# Recognition of a DUF2087 protein by a nanobody

The target was a DUF2087 domain-containing protein from Actinomycetes. Its site combined helices, loops and a short stretch of strand, with charged side chains scattered among small nonpolar and aromatic ones.

Target sequence: MTRQALAGALADEGRRRVFAAVVLGAADPAEVAERAGLPPREVVTALRRLTDVGLLTDADGAYAVDEPRLRDLARTPRPTRPAEAPAETVLRTFVRDGVLVGLPAQRGRRRIVLEHIARRSFAPDTAYPERAVNDALRPWCASGGSDHVTLRRYLVDELLLTRDRGVYRRP

Starting nanobody (VHH) sequence: QVQLQESGGGLVQPGGSLRLSCAASGTIESFLMIGWYRQAPGKERELVASIFRSGSTSYAESVEGRFTISRDNVKNTLYLQMNSLKPEDTAMYYCRDNYAESWGQGTQVTVSS

Predicted complex (target, then binder):
């Protein structure tokens, strides 16, 4: 029984009602029809379908939830992503399509984002007038959540850019 | 990594024109930014012009109105059209993208009467 088959079996409201009736203790089709509030023919069809997918067991017309099978399915581990470095996690969270979603509030995480921006925006040992710095930072702020003047100030405060008489450099 | 190669420099008289080329070994349209830089003898390297992924451009004040940066995404080539050249434009010119770890060899532009 796959998770998609399980979801498909319970997508129908009538089948959900039938399954719920069995969960609550209705064992034979007459009890299920009464508890589910459905015509007997619809109940018989639903019980067969739920048994075929493995949600119920049928012991000579007595239906029950197949709890061992459900328990085993719930314990089947999903593939997990390989662990990634903390910096990659921060960048994935706050940088999308080469644009800031926002700046992290926590200084350590914010510095990771700022270092990424500095490395991608400015060549080392190269003079930039303030206008050029602003022009390089504006694309990062295209989402509207951050402002390039604030971003420039953070870069200077973190010593990722140095400023002397209106000229900026990436050390 | 994409490699960049500068060309098109030379000797030209004041008021003349040159077009620099920066050939990429791969796709350049994915760069957040790519630009031209220059370094005159005894001077610090400086930004000349940039083009961003969006197509927006930025220029140093000293070249604005005289120089034009452009890109050809089919040929994977960045250009710098340099008009009304002045002796102060004499420098080694480099192109660089936002992923570069080093500078290329550059192409020399000399403006002399």
């Amino acid at each position: 029984m796959t998770r998609q088959a399980l979801a498909g079996a319970l997508a129908d409201e009538g089948r959900r009602r039938v399954f719920a009736a069995v969960v609550l203790g209705a064992a034979d089709p007459a009890e299920v029809a009464e508890r589910a509030g459905l015509p007997p023919r619809e109940v018989v069809t639903a019980l067969r379908r739920l048994t075929d997918v493995g949600l119920l067991t049928d012991a000579d017309g007595a239906y029950a939830v197949d709890e061992p099978r459900l328990r085993d399915l719930a314990r089947t581990p999903r593939p997990t992503r390989p662990a990634e470095a903390p910096a990659e996690t921060v960048l994935r969270t706050f940088v999308r399509d080469g644009v800031l979603v926002g700046l992290p509030a926590q200084r350590g995480r914010r510095r990771i984002v700022l270092e990424h921006i500095a490395r991608r925006s400015f060549a080392p040992d190269t003079a930039y007038p303030e206008r050029a710095v602003n022009d390089a930072l504006r694309p990062w702020c295209a989402s509207g959540g951050s402002d390039h003047v604030t971003l420039r100030r953070y870069l200077v405060d973190e010593l990722l850019l140095t400023r002397d008489r209106g000229v900026y450099r990436r050390p | 990594q994409v490699q960049l190669q500068e060309s098109g420099g030379g000797l030209v008289q004041p008021g003349g024109s040159l077009r620099l080329s920066c050939a990429a070994s791969g796709t350049i349209e994915s760069f957040l930014m790519i630009g031209w830089y220059r370094q005159a003898p005894g001077k610090e390297r400086e930004l000349v012009a940039s083009i961003f992924r969006s197509g927006s451009t930025s220029y140093a004040e000293s070249v604005e109105g005289r120089f034009t940066i452009s890109r050809d995404n089919v040929k994977n080539t960045l250009y710098l059209q340099m008009n009304s050249l002045k002796p102060e434009d004499t420098a080694m010119y480099y192109c660089r993208d936002n992923y570069a770890e080093s500078w290329g060899q550059g192409t020399q532009v000399t403006v002399s009467s």

Every structure here was computed, and each outcome reflects a prediction about the interface rather than a measured affinity. Numbering runs sequentially along each chain, without an antibody scheme.

In the starting model, the binder's CDR2 lay against the target helix bearing Asp135, while CDR3 met target Arg120 and Ala123. The framework covered the target loop from Thr126 to Tyr128 and formed salt bridges with target Arg131 and Arg169. Each candidate carried substitutions in the template, the best binder so far, and was compared with it.

## CDR2 and the Asp135 helix

The first candidate carried Ser56Tyr, at a CDR2 serine with no consistent target contact. Predicted binding was weaker. The tyrosine lay against target Asp135 and hydrogen-bonded to it, so the contacts alone did not explain the loss.

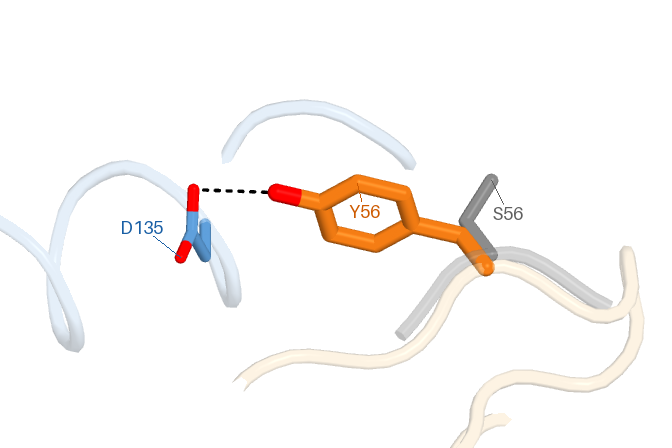
Ser56Tyr is shown with the old side chain in gray, the new one in orange and target Asp135 in blue. Dashes in these pictures mark polar contacts in a single prediction; the description keeps to bonds found in a majority of the models.

Ser56Tyr/Ser58Asn also replaced a nearby CDR2 serine, which touched target Asp135 and hydrogen-bonded to it. Predicted affinity decreased sharply. The binder could not be placed reliably, leaving no new contacts to interpret.

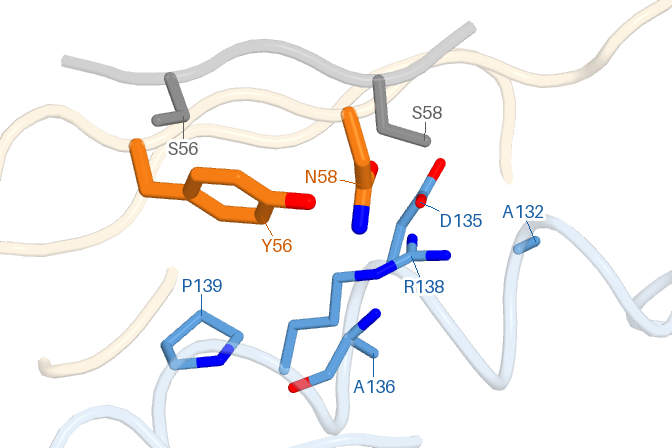
Ser56Tyr/Ser58Asn is shown with target Ala132, Asp135, Ala136, Arg138 and Pro139.

Ser58Asn alone altered the same partner of target Asp135. Predicted binding was again far weaker, with no dependable model of the complex. Asparagine can donate hydrogen bonds, but its amide may not have reproduced the geometry of the serine hydroxyl.

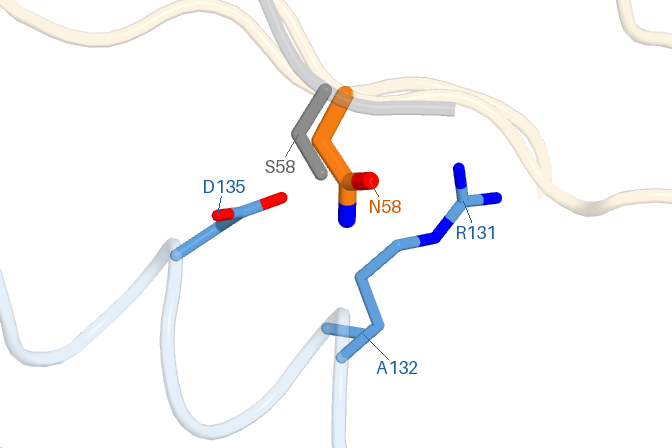
Ser58Asn is shown with target Arg131, Ala132 and Asp135.

Met33Tyr/Phe52Ser/Arg96Leu changed CDR1, CDR2 and CDR3, respectively. Met33 had grazed target Ser121, Phe52 had covered target Asp135, Ala136 and Pro139, and Arg96 had rested on target Ala123 near Arg170. Predicted affinity decreased greatly, and no reliable arrangement emerged. Loss of the Phe52 ring was a plausible cause, though it was not isolated.

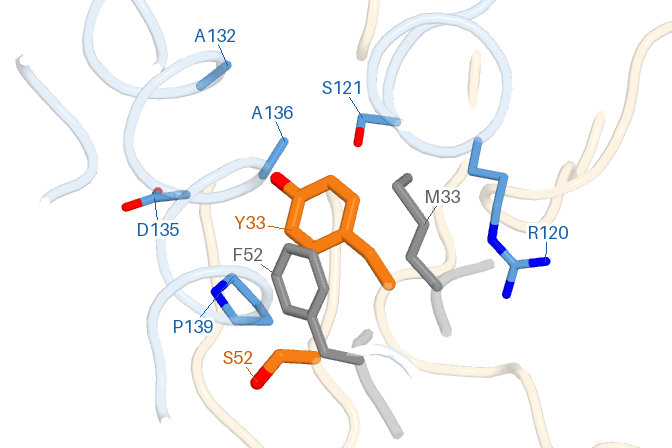
Met33Tyr and Phe52Ser are shown with target Arg120, Ser121, Asp135, Ala136 and Pro139.

Ser58Glu exchanged the hydroxyl bonded to target Asp135 for a carboxylate. Predicted binding was much weaker, and the starting design remained the template. The binder's placement was uncertain, but repulsion between the two acidic groups may have contributed.

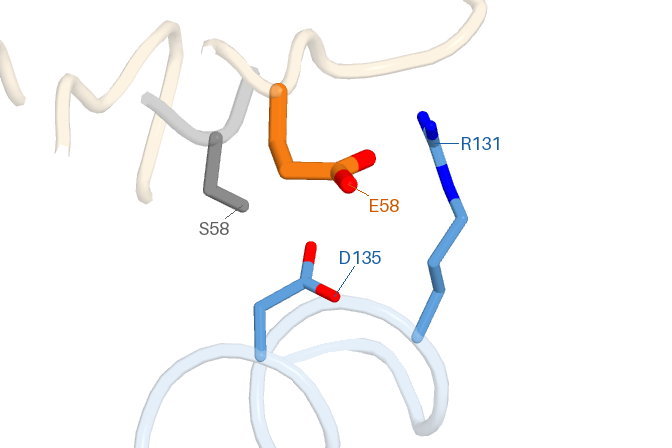
Ser58Glu is shown with target Arg131 and Asp135.

## The Arg120 to Ala123 segment and the neighboring helix

Met33Asn/Arg96Leu/Tyr99Ala replaced the methionine near target Ser121, the arginine on target Ala123 and a CDR3 tyrosine lying against target Arg120. Predicted affinity increased, and this candidate became the template. Asn33 hydrogen-bonded to the target Ser121 backbone, Leu96 kept the Ala123 contact, and Ala99 only brushed Arg120. Framework Arg45 gained hydrogen bonds to target Thr126 and the Pro124 backbone. These bonds and the removal of a positive charge near target Arg170 may have helped, but no single substitution could be credited.

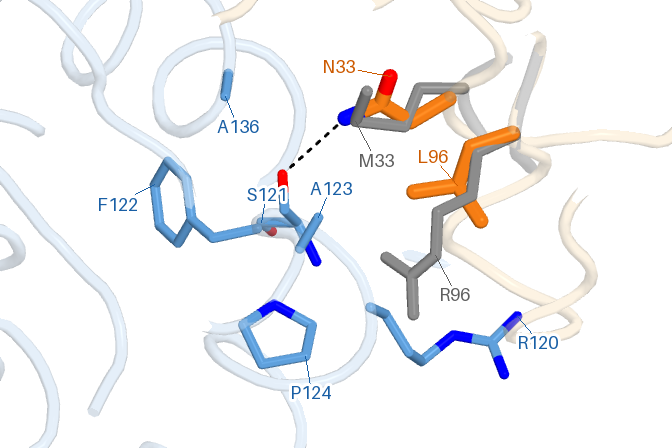
Met33Asn and Arg96Leu are shown with target Arg120 through Pro124.

Ser58Gly removed the side chain that hydrogen-bonded to target Asp135. A large decrease in predicted affinity followed. Glycine scarcely reached the aspartate, and binder Asn33 lost its bond to target Ser121, suggesting that the serine helped seat more than its own loop.

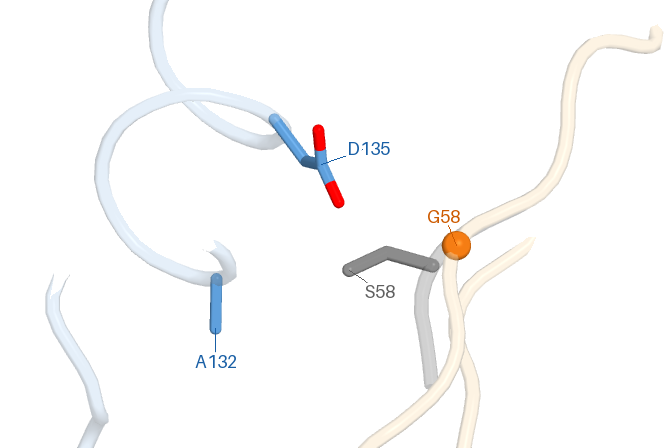
Ser58Gly is shown with target Ala132 and Asp135.

Asn98Pro replaced a CDR3 residue that touched target Ser121 and hydrogen-bonded to the Ala123 backbone. Predicted binding was far stronger, and the substitution entered the template. Proline lay against target Ser121 and Phe122, while binder Ala99 settled onto target Arg120. A closer nonpolar fit and a stiffer loop probably outweighed the lost hydrogen bond.

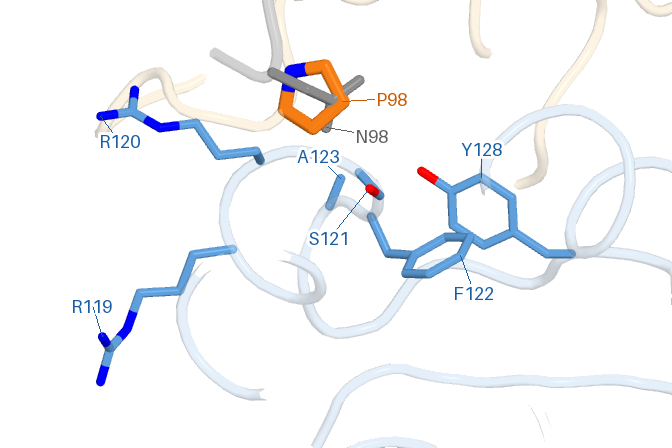
Asn98Pro is shown with target Arg119 through Ala123 and Tyr128.

Ser56Tyr was tried on this template, where the serine still had no lasting target contact. Predicted affinity decreased. Tyrosine again touched and hydrogen-bonded to target Asp135, while binder Leu32 and Tyr37 gained contacts with target Arg120 and Ala123, respectively. None of these additions explained the decline.

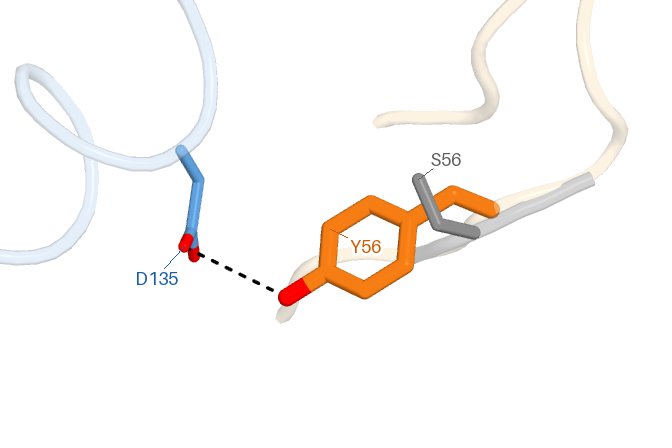
Ser56Tyr is shown beside target Asp135.

## Across the face formed by the CDRs

In Leu32Tyr/Ser58Arg/Ala99Tyr, the outgoing CDR1 leucine had touched target Gly98 and Trp140, the serine had bonded to target Asp135, and the alanine had met target Arg120. Predicted binding was essentially unchanged, and the template was kept. Tyr32 contacted target Arg120, Arg58 formed a salt bridge with target Asp135, and Tyr99 lay along target Arg119 and Arg120, bonding backbone to backbone with the former. The framework gained a salt bridge to target Arg131 but lost interactions with Ala127 and Tyr128, so gains and losses may have cancelled.

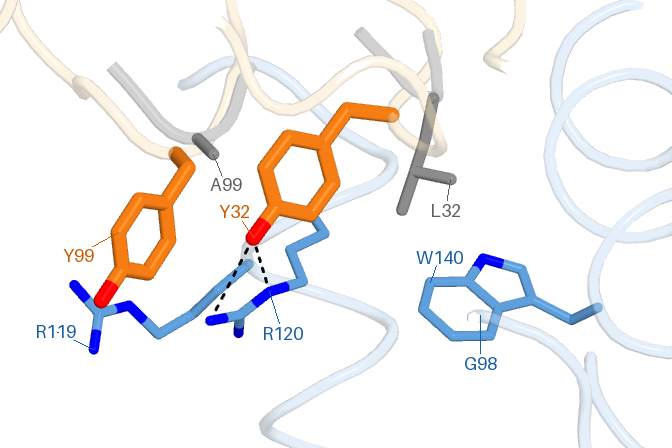
Leu32Tyr and Ala99Tyr are shown with target Gly98, Arg119, Arg120 and Trp140.

Phe52Leu replaced the ring spanning target Asp135, Ala136 and Pro139. The candidate had weaker predicted binding. Leucine retained only the Pro139 contact, and binder Asn33 lost its bond to target Ser121. This patch of helix apparently suited a broader side chain.

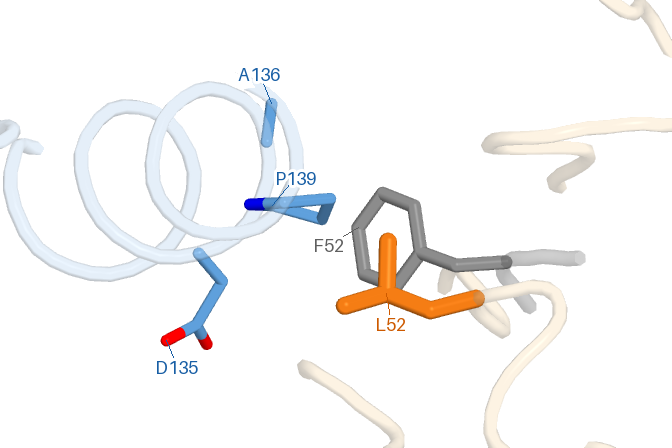
Phe52Leu is shown with target Asp135, Ala136 and Pro139.

Asn33Arg/Ser58Tyr changed the hydrogen-bond partners of target Ser121 and Asp135. Predicted affinity decreased steeply. Arg33 preserved the backbone bond, whereas Tyr58 spread over target Arg131, Ala132 and Asp135 without hydrogen-bonding. Binder Leu47 lost a backbone bond to target Ala127, and binder Arg53 approached the similarly charged target Arg120. Either larger residue could have disturbed the fit.

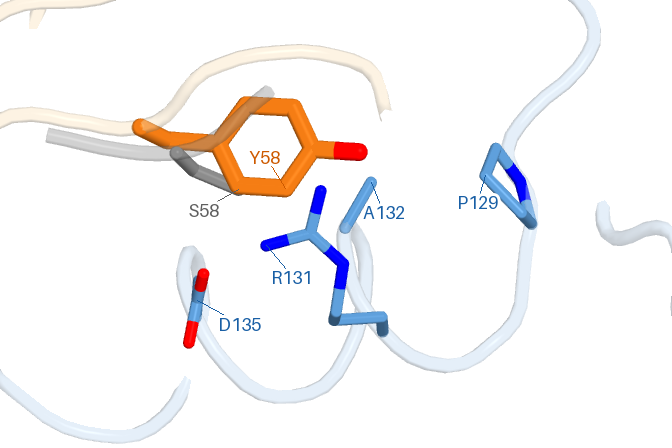
Ser58Tyr is shown with target Pro129, Arg131, Ala132 and Asp135.

Phe52Asn/Pro98Ile/Ala99Gly altered the ring on the Asp135 helix, the proline on target Ser121 and Phe122, and the alanine on target Arg120. Predicted binding was far weaker. Ile98 contacted target Arg120 through Phe122, but Asn52 and Gly99 made only glancing contacts. Lost packing and a more flexible CDR3 were both plausible causes.

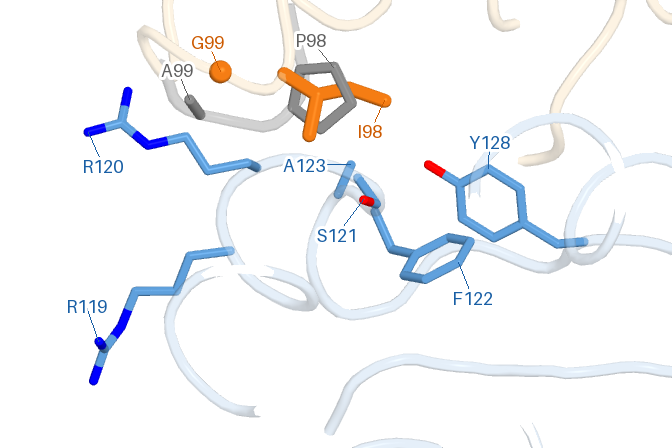
Pro98Ile and Ala99Gly are shown with target Arg119 through Ala123, with the old binder laid onto the new pose.

## The Pro139 patch and its surroundings

Phe52Trp/Ser56Tyr changed the ring over target Asp135, Ala136 and Pro139, together with the serine that lacked a regular partner. Predicted affinity increased, and both substitutions joined the template. Trp52 covered target Ala136, Pro139 and Trp140, while Tyr56 touched target Asp135 and Pro139 and hydrogen-bonded to the Asp135 backbone. Binder Asn33 switched its bond to the backbone of target Arg120, and framework Tyr37 lost its hold on target Tyr128. Since Ser56Tyr alone had twice been unfavorable, the larger indole may have supplied the gain itself or given the tyrosine a better position. Tryptophan was not tested alone.

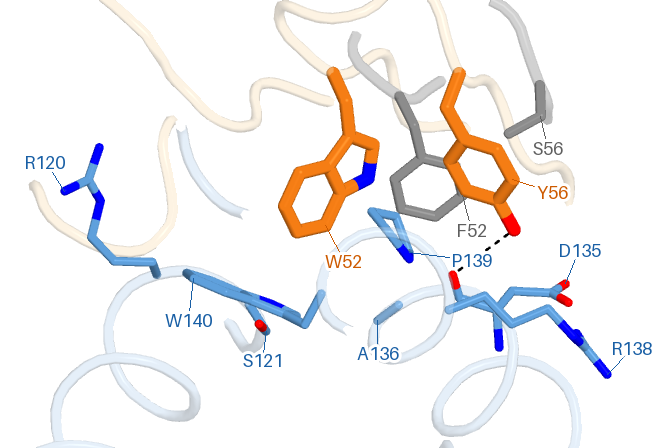
Phe52Trp/Ser56Tyr is shown with target residues including Asp135, Ala136, Pro139 and Trp140.

Tyr59Arg replaced a CDR2 residue that only skimmed target Arg131 and Asp135. Predicted affinity held about level, and the template stood. Arginine made only marginal contact with Asp135, consistent with a peripheral position.

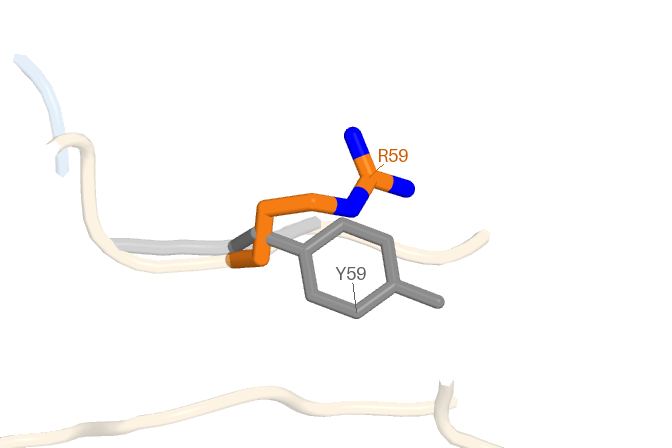
Tyr59Arg is shown with no target residue close enough to be drawn.

Leu32Ile/Ser58Thr/Ala99Leu replaced the leucine on target Gly98, Arg120 and Trp140, the serine on target Asp135, and the alanine whose backbone now bonded to target Arg119. Predicted binding was comparable, so none was retained. Ile32 kept only the Trp140 contact, Thr58 stayed against Asp135, and Leu99 preserved the backbone pairing while reaching target Arg120. Threonine's resemblance to serine probably helped it fit.

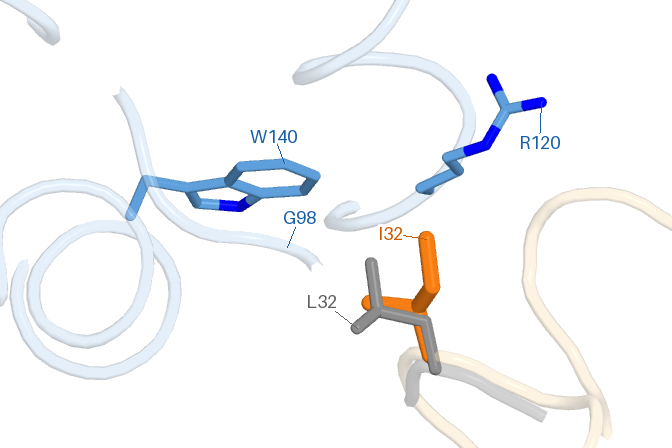
Leu32Ile is shown with target Gly98, Arg120 and Trp140.

Tyr56Trp replaced the ring that touched target Asp135 and Pro139 and bonded to the Asp135 backbone. There was little change in predicted affinity, and tyrosine stayed in the template. Tryptophan lay against target Arg138 and Pro139, where its broader surface may have offset the missing hydrogen bond.

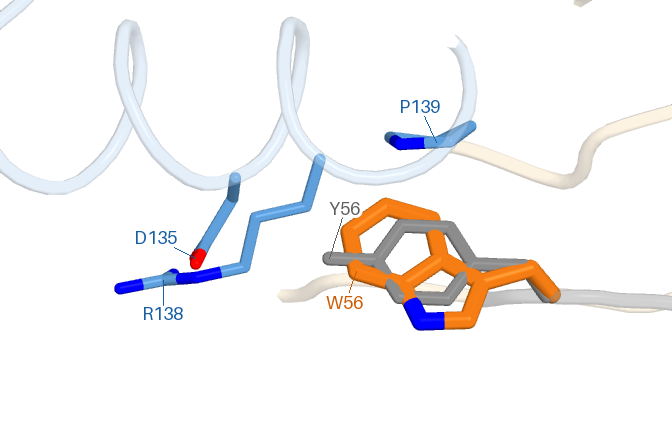
Tyr56Trp is shown with target Asp135, Arg138 and Pro139.

## The interface as a whole

The best design carried Met33Asn/Phe52Trp/Ser56Tyr/Arg96Leu/Asn98Pro/Tyr99Ala. Its predicted binding was far stronger than that of the starting nanobody, and its interface was modelled with confidence.

Final sequence: QVQLQESGGGLVQPGGSLRLSCAASGTIESFLNIGWYRQAPGKERELVASIWRSGYTSYAESVEGRFTISRDNVKNTLYLQMNSLKPEDTAMYYCLDPAAESWGQGTQVTVSS

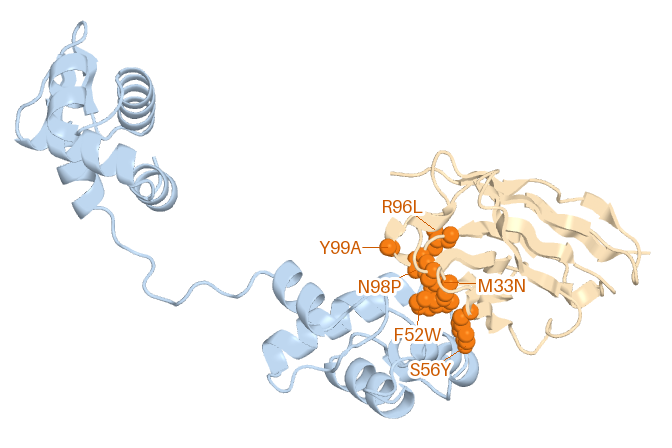
The final complex is shown with the target in pale blue, the binder in pale orange and the side chains that differ from the start as orange spheres.

The predictions favored a binder that gripped both the Asp135 helix and the target segment from Arg119 to Ala123. On that segment, binder Pro98 gave the clearest individual gain. A backbone-bonding Asn33, an uncharged Leu96 and a small Ala99 were favored as a group, although larger residues at position 99 were tolerated in later combinations. Around the edges, binder Glu44, Glu64 and Glu101 paired with target Arg169, Arg131 and Arg170, respectively, while framework Arg45 held the backbone of target Ala127.

On the helix, the predictions favored a broad aromatic at binder position 52, best as tryptophan accompanied by tyrosine or tryptophan at 56. Position 58 was well served by serine, with threonine and arginine tolerated alongside other substitutions. The changes to avoid were a smaller side chain at 52, tyrosine at 56 without Trp52, and glycine, asparagine, glutamate or possibly tyrosine at 58, opposite target Asp135.